Mutating a minibinder against DarP

How does a small helical protein hold on to a surface rich in charged and polar side chains? The site here, on the dual-action ribosomal maturation protein DarP from Gammaproteobacteria, mixes arginines, glutamates and histidines with a few hydrophobic groups. A binder has to fit this shape while making up for the water it strips from polar atoms.

DarP sequence: MSDFDQYHDEDDLEFEKSKSQVKREMEALQALGRKLTELKPAQLKKVPMSEDLTHAIKESYNIRQNEAKRRHLQFIGKLMRAEDAEAIQFAIDQFDSSSQRYAQELHQMESWRDRLISGGNDVLSNFISDNPDTDVQHLRALVRNAKKDHDQQKNTGAGKKLFQYIRTITQDIE

Starting minibinder, 72 residues: MTLREMFLILANMSMEELIEALRFFRRELRAIEDAGEAGSREGRETRAIIRRIRHYLMAYPDDEEVAYLLAQ

Folding the sequences together gives this model.
């Protein structure tokens, strides 16, 4: 009895932690499964998952009543146990991270353009310091033309050319 | 009717309809097994249907009939 009590107490504590952890994991799998049902078909195709799970997710598109949808989500959560949840989560994160990263990069390029147009030589020096491969004479000409458009309330496309150059320098591609 | 079409029908059933479907398909499976066809496509599909119904009925843990049926 005492030997069983000793091992059972440790096993019981670990078992009860495992029960609580299993419940949290099942709730996380159900939440992940719900996120999959909210993806567009083109996004869903990129997620690494079984054919069975893919069919179950597509079935959700044709379930009308909330009771049936909730029940089906629980079923999807069960299917998720056989999947590589980490690979699925990684694929979903790529959709959000890629979109957020692109938006952040675009915002940074627009911010540089606007600061170069409105600012002085200090802004120009900061850009060159951050981007040492810059053709300084070319950048100065682009900035002068963009400032001229801004000051004269004209649109010769100089701001766009400045933006495109900033993109070329900061993207390290094309 | 394809298995995929049957799954969509099951997905839209009420709890009561699922209970009736479980009883029906268990009887069908017994008949298939009694005929020696447990390994046939019909046998495999009937077992898959039963598994799906059982998963859905797990959403009703407080229903006495469901608890009885799932314990079998």
């Amino acid at each position: 009895m005492s030997d069983f009590d000793q091992y059972h107490d440790e096993d019981d504590l670990e078992f009860e932690k495992s029960k609580s952890q299993v419940k949290r994991e099942m709730e996380a799998l159900q939440a992940l499964g719900r996120k999959l049902t909210e993806l567009k078909p083109a996004q869903l195709k990129k997620v690494p998952m079984s054919e069975d799970l893919t069919h179950a997710i597509k079935e959700s598109y044709n379930i009308r009543q909330n009771e049936a949808k909730r029940r089906h989500l629980q079923f999807i959560g069960k299917l998720m146990r056989a999947e590589d949840a980490e690979a699925i989560q990684f694929a979903i994160d790529q959709f959000d991270s890629s979109s957020q990263r692109y938006a952040q990069e675009l915002h940074q390029m627009e911010s540089w353009r606007d600061r170069l147009i409105s600012g002085g030589n200090d802004v120009l020096s900061n850009f060159i310091s951050d981007n040492p491969d810059t053709d300084v004479q070319h950048l100065r000409a682009l900035v002068r033309n963009a400032k001229k458009d801004h000051d004269q309330q004209k649109n010769t496309g100089a701001g766009k050319k400045l933006f495109q150059y900033i993109r070329t320098i900061t993207q390290d591609i094309e | 009717m394809t298995l995929r079409e049957m799954f969509l029908i099951l997905a839209n059933m009420s709890m009561e309809e699922l209970i009736e479907a479980l009883r029906f398909f268990r009887r069908e499976l017994r008949a298939i097994e009694d005929a020696g066809e447990a390994g046939s496509r019909e046998g495999r599909e009937t077992r898959a249907i039963i598994r799906r119904i059982r998963h859905y009925l797990m959403a009703y843990p407080d229903d006495e009939e469901v608890a009885y049926l799932l314990a079998q």

All structures and effects on binding described here come from computation, not experiment. At the start, the binder's first helix lies against DarP His55, Asn62 and Ile63, its third helix meets DarP Glu59, His72, Phe75 and Lys78, and several binder residues gather around DarP Arg71. Each design is made from, and compared with, the best one so far, called the template. Mutations are always in the binder.

The first design carries Asn12Ala. Of the template and this variant, the better predicted binder is the template, by far. Asn12 only grazes DarP Asn62, Ile63, Arg64 and Arg71, yet with alanine no reliable complex emerges. Such light contacts do not explain so large a loss.

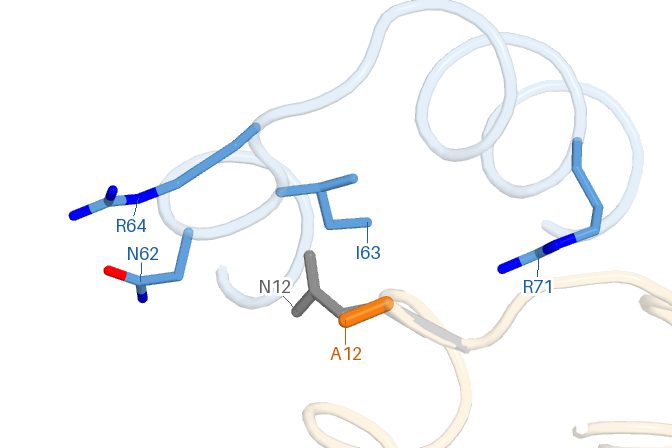
Asn12Ala overlaid on the template's pose, with the old side chain gray, the new one orange, and DarP Asn62, Ile63, Arg64 and Arg71 blue. Only one of the repeated predictions is pictured each time, with dashes for its possible hydrogen bonds; a bond that most other predictions lack is treated as absent in the text.

The binder with Met15Arg is predicted to bind DarP more avidly than the template. Met15, in the second helix, has no lasting contact with the target, and the arginine merely brushes DarP Arg71, so the contacts leave the gain unexplained. Met15Arg becomes part of the template.

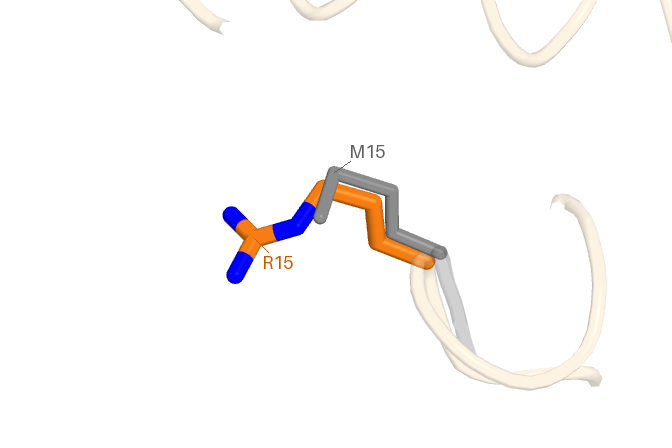
Met15Arg, with no DarP residue near enough to be drawn.

Taken alone, Leu8Gln is expected to make binding far weaker. Leu8, in the first helix, rests against DarP Asn62, whereas glutamine makes a hydrogen bond to the backbone of DarP Glu59. An amide must shed water to form such a bond, and the exchange probably fails to repay the lost packing.

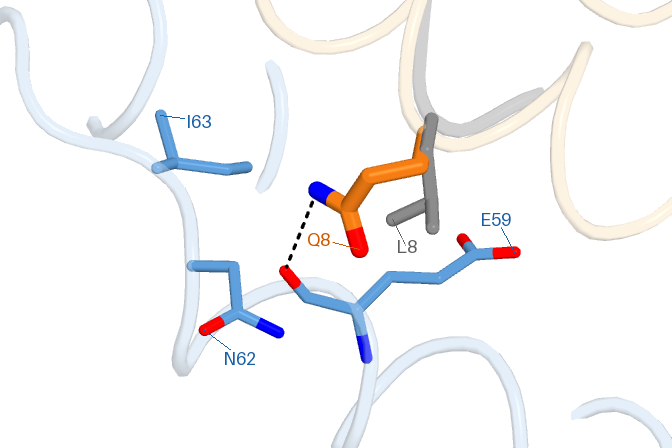
Leu8Gln beside DarP Glu59, Asn62 and Ile63.

Between the template and a His55Val variant, the prediction favors the template. Both side chains reach from the third helix to DarP Phe75. Valine keeps that contact, but its branched, nonpolar side chain may be less suited to a helical position near the charged DarP Lys78.

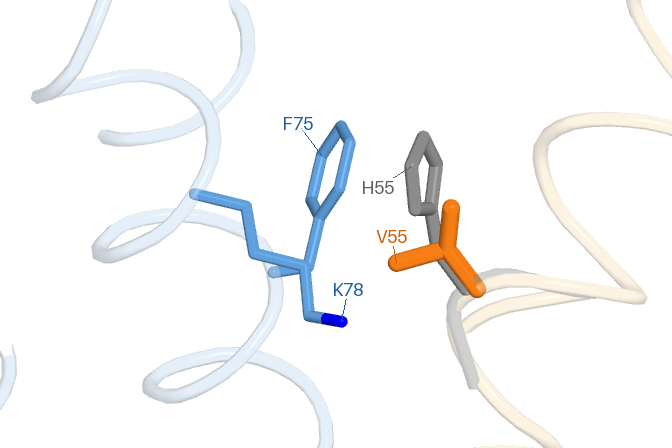
His55Val beside DarP Phe75 and Lys78.

A binder with both Leu8Gln and Ile50Val is expected to bind much less avidly than the template. Gln8 again trades packing against DarP Asn62 for a bond to the Glu59 backbone. Position 50, in the third helix, makes no persistent contact with either side chain, and the result resembles that of Leu8Gln alone.

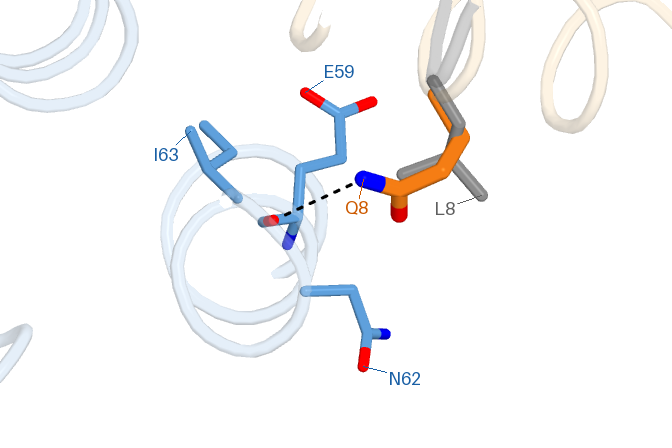
Leu8Gln in the double mutant, beside DarP Glu59, Asn62 and Ile63.

On its own, Ala59Gln is predicted to loosen binding greatly. Ala59, in the third helix, sits against DarP Arg71, and the glutamine variant cannot be placed on the target with confidence. There is probably room here for a methyl group and little more.

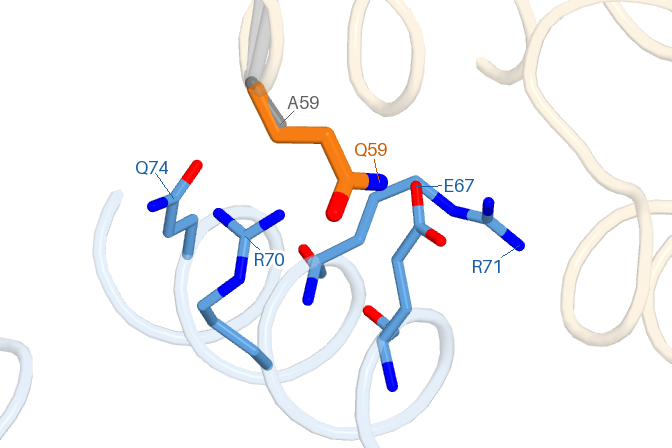
Ala59Gln overlaid on the template's pose, near DarP Glu67, Arg70, Arg71 and Gln74.

Of the template and a design pairing Phe7Leu with Leu18Pro, the template is much the better predicted binder. Phe7 skims DarP Glu59 and Leu18 leans on DarP Arg71, while the variant has no dependable bound arrangement. Proline lacks a backbone amide hydrogen and could disrupt the second helix, although this design cannot separate the two mutations.

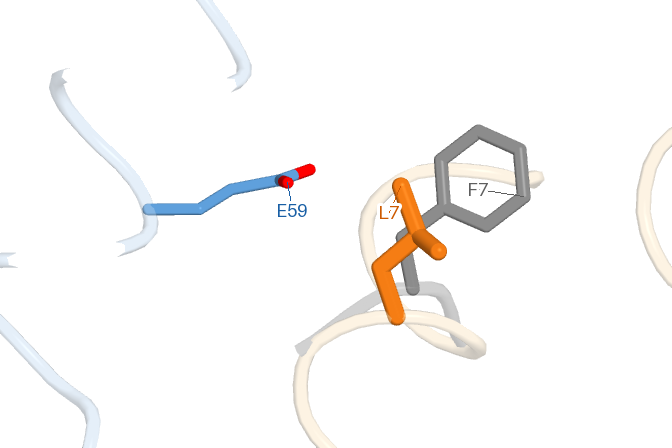
Phe7Leu from the double mutant, overlaid on the template's pose near DarP Glu59.

With Ala11Ile and Arg52Lys, the binder is computed to bind far less avidly than the template. Ala11 nestles against DarP Ile63 and hydrogen bonds through its backbone to DarP Arg71. Arg52 forms a salt bridge with DarP Glu59 and lies against Phe75. The variant yields no trustworthy complex. Isoleucine may crowd the first site, and lysine, though still positive, lacks arginine's reach and flat end group.

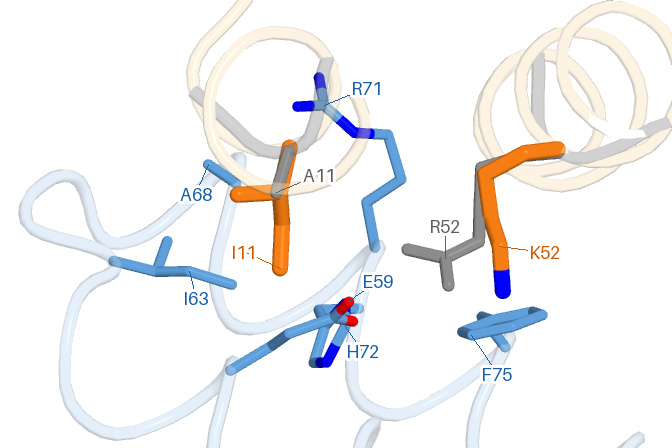
Ala11Ile and Arg52Lys overlaid on the template's pose, near DarP Glu59, Ile63, Arg71 and Phe75.

Taken together, Ala11Leu and Asn12Phe are expected to weaken binding severely. In the current template, Asn12 hydrogen bonds to the backbone of DarP Asn62, next to the contacts of Ala11 with Ile63 and Arg71. The variant's position on DarP is uncertain. Phenylalanine cannot make that side-chain bond, and two bulkier residues may push the first helix away.

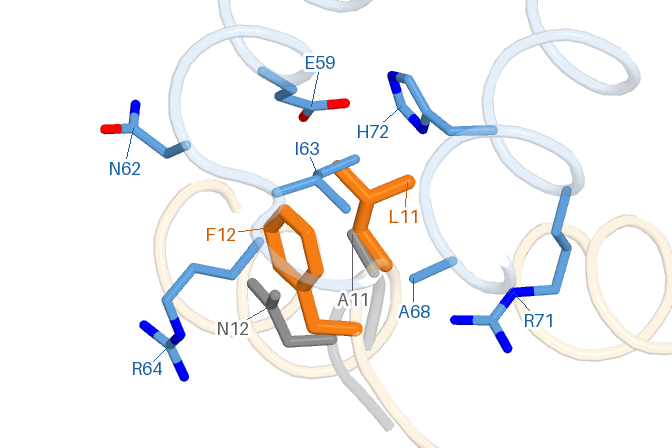
Ala11Leu and Asn12Phe overlaid on the template's pose, near DarP Asn62, Ile63, Arg64 and Arg71.

Between the template and a variant with His55Asp and Ala67Gln, the better predicted binder is the variant. The binder's His55 touches DarP Phe75. Aspartate keeps this contact, lies against DarP Lys78 as well, and forms a salt bridge with it. Position 67, in the fourth helix, has no stable target contact before or after. The new charge pair is therefore the likelier cause, though neither mutation is tested alone. Both enter the template.

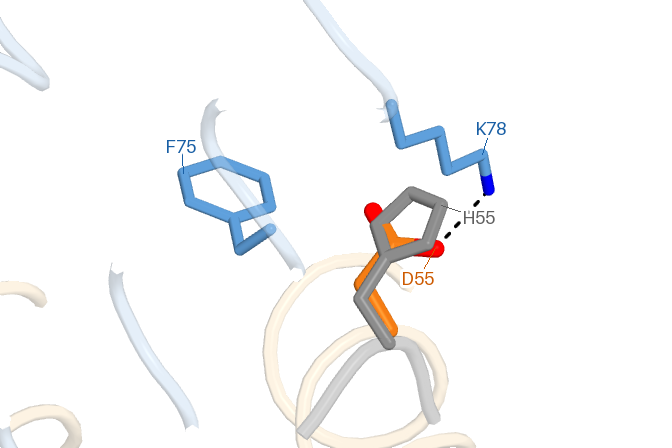
His55Asp beside DarP Phe75 and Lys78.

The binder with Arg52Ile and Asp55Tyr is predicted to hold DarP far less avidly than this template. The two original residues flank DarP Phe75, with Arg52 paired to DarP Glu59 and Asp55 to DarP Lys78. Neither replacement can form a salt bridge, which may be why no convincing complex appears.

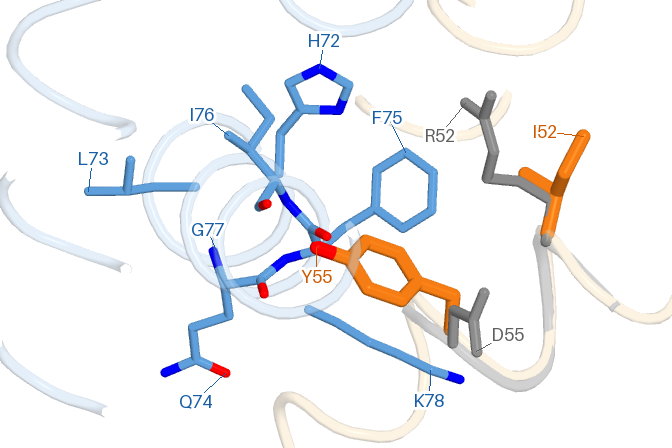
Arg52Ile and Asp55Tyr overlaid on the template's pose, with DarP residues His72 through Lys78.

By itself, Ala11Gln is expected to give much weaker binding. Where alanine fits against DarP Ile63 and bonds to Arg71, glutamine leaves the binding mode unresolved. A polar replacement thus fares like the designs with larger hydrophobic ones, which suggests that size is the difficulty.

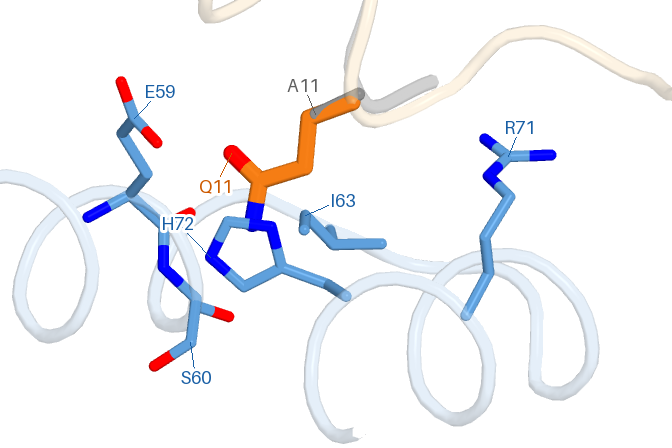
Ala11Gln overlaid on the template's pose, near DarP Glu59, Ser60, Ile63, Arg71 and His72.

Comparing the template with a design carrying Asn12Thr and Tyr56Phe, the prediction strongly favors the template. Tyr56, in the third helix, lies among DarP Arg71, His72 and Phe75 and hydrogen bonds to His72. The variant has no well-defined placement. Phenylalanine keeps the ring but lacks the hydroxyl, and threonine may be too short to replace the bond from Asn12 to DarP Asn62. Either change could matter.

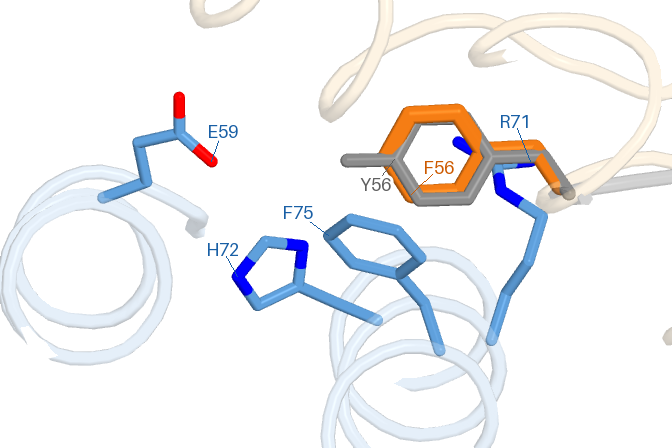
Tyr56Phe overlaid on the template's pose, near DarP Glu59, Arg71, His72 and Phe75.

A binder bearing Leu8Glu and Tyr56Asp is computed to bind much less avidly than the template. Carboxylates replace both the leucine against DarP Asn62 and the ring among DarP Arg71, His72 and Phe75, and no reliable complex remains. Lost packing and the cost of burying charge are both plausible reasons.

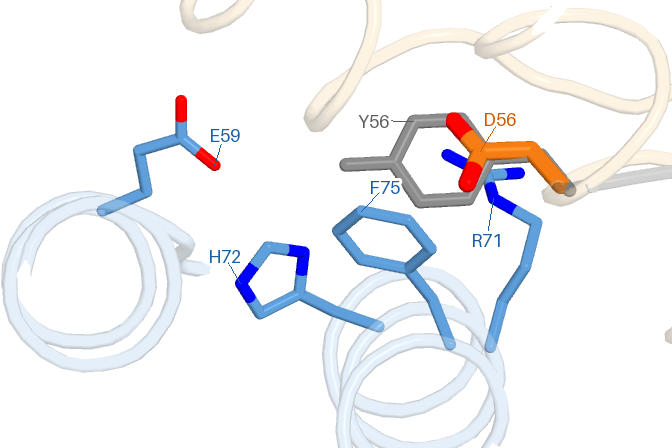
Tyr56Asp overlaid on the template's pose, near DarP Glu59, Arg71, His72 and Phe75.

Taken alone, Phe7Leu is predicted to weaken binding greatly. Phe7, in the first helix, makes only glancing contact with DarP Glu59, yet the leucine variant cannot be positioned with any certainty. The target contacts do not account for this, and the ring may instead support the binder's own fold.

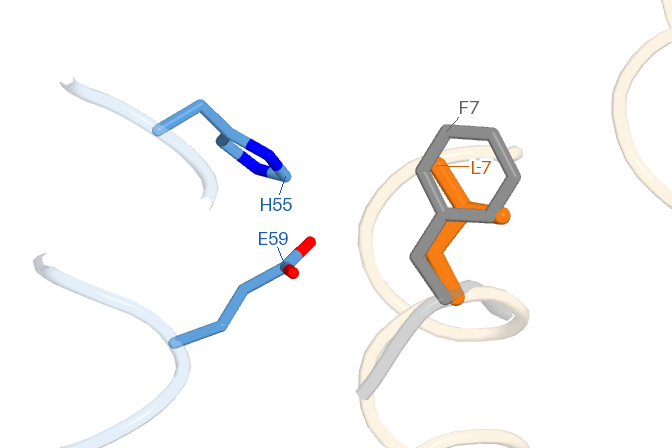
Phe7Leu overlaid on the template's pose, near DarP His55 and Glu59.

Of the template and a variant with Ala11Leu and Asn12His, the template is by far the better predicted binder. Leu11 retains the contact with DarP Ile63 and the backbone bond to Arg71, and also reaches DarP Glu59 and His72. His12 loses asparagine's bond to the DarP Asn62 backbone and only brushes Asn62, Ile63, Gln65 and Arg71. Touching more residues need not mean fitting better: crowding, the missing bond or both may outweigh the added packing.

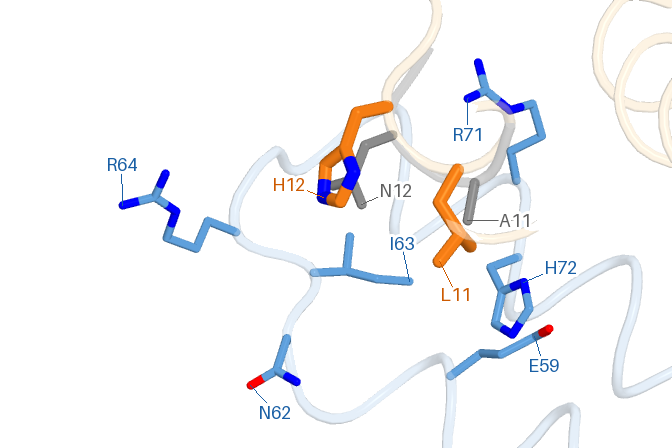
Ala11Leu and Asn12His beside DarP Glu59, Asn62, Ile63, Arg71 and His72.

The binder with Met13Trp is expected to bind far less avidly than the template. Met13, in the loop after the first helix, uses its backbone to hydrogen bond with DarP Arg71, and with tryptophan no credible complex forms. The backbone atoms are still available, but the large ring may shift the loop that presents them.

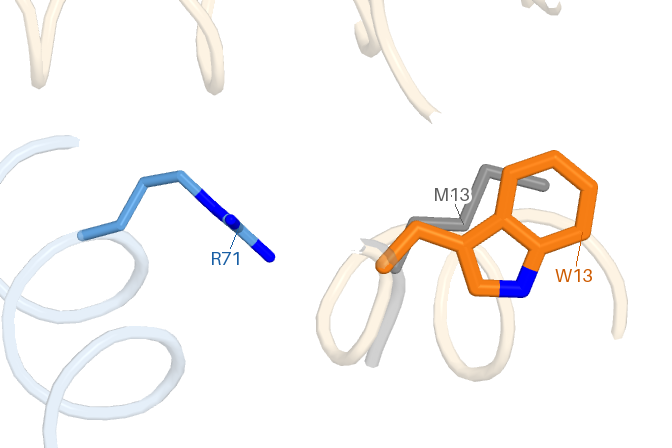
Met13Trp overlaid on the template's pose, near DarP Arg71.

The best design overall carries Met15Arg, His55Asp and Ala67Gln. It is predicted to bind far better than the starting minibinder, and its interface is modelled with confidence.

Final sequence: MTLREMFLILANMSREELIEALRFFRRELRAIEDAGEAGSREGRETRAIIRRIRDYLMAYPDDEEVQYLLAQ

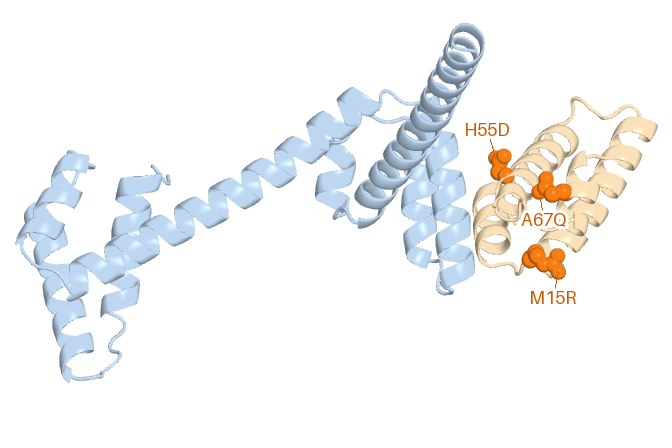
The final complex, with DarP pale blue, the binder pale orange and the side chains that differ from the start as orange spheres.

The predictions favor a binder that closely surrounds DarP Arg71, using backbone hydrogen bonds from Ala11 and Met13, packing from Leu18, Tyr56 and Ala59, and a Tyr60 that hydrogen bonds to both Arg71 and DarP Glu67. Tyr56 also bonds to DarP His72. At DarP Asn62, they favor leucine at binder position 8 for packing and asparagine at position 12 for a bond to the target's backbone. Around DarP Phe75 they favor complementary charges, with Arg52 facing DarP Glu59 and Asp55 facing DarP Lys78. Phe7 and Arg15 are preferred too, for reasons their contacts do not reveal.

The predictions argue against enlarging the binder's Ala11 or Ala59, putting tryptophan at position 13, making position 8 polar or placing valine at position 55. Designs that replace Leu18, Arg52 or Tyr56 also fare poorly, though always alongside another mutation. In these models, DarP is best met by small side chains where the helices come closest and by matching charges around them.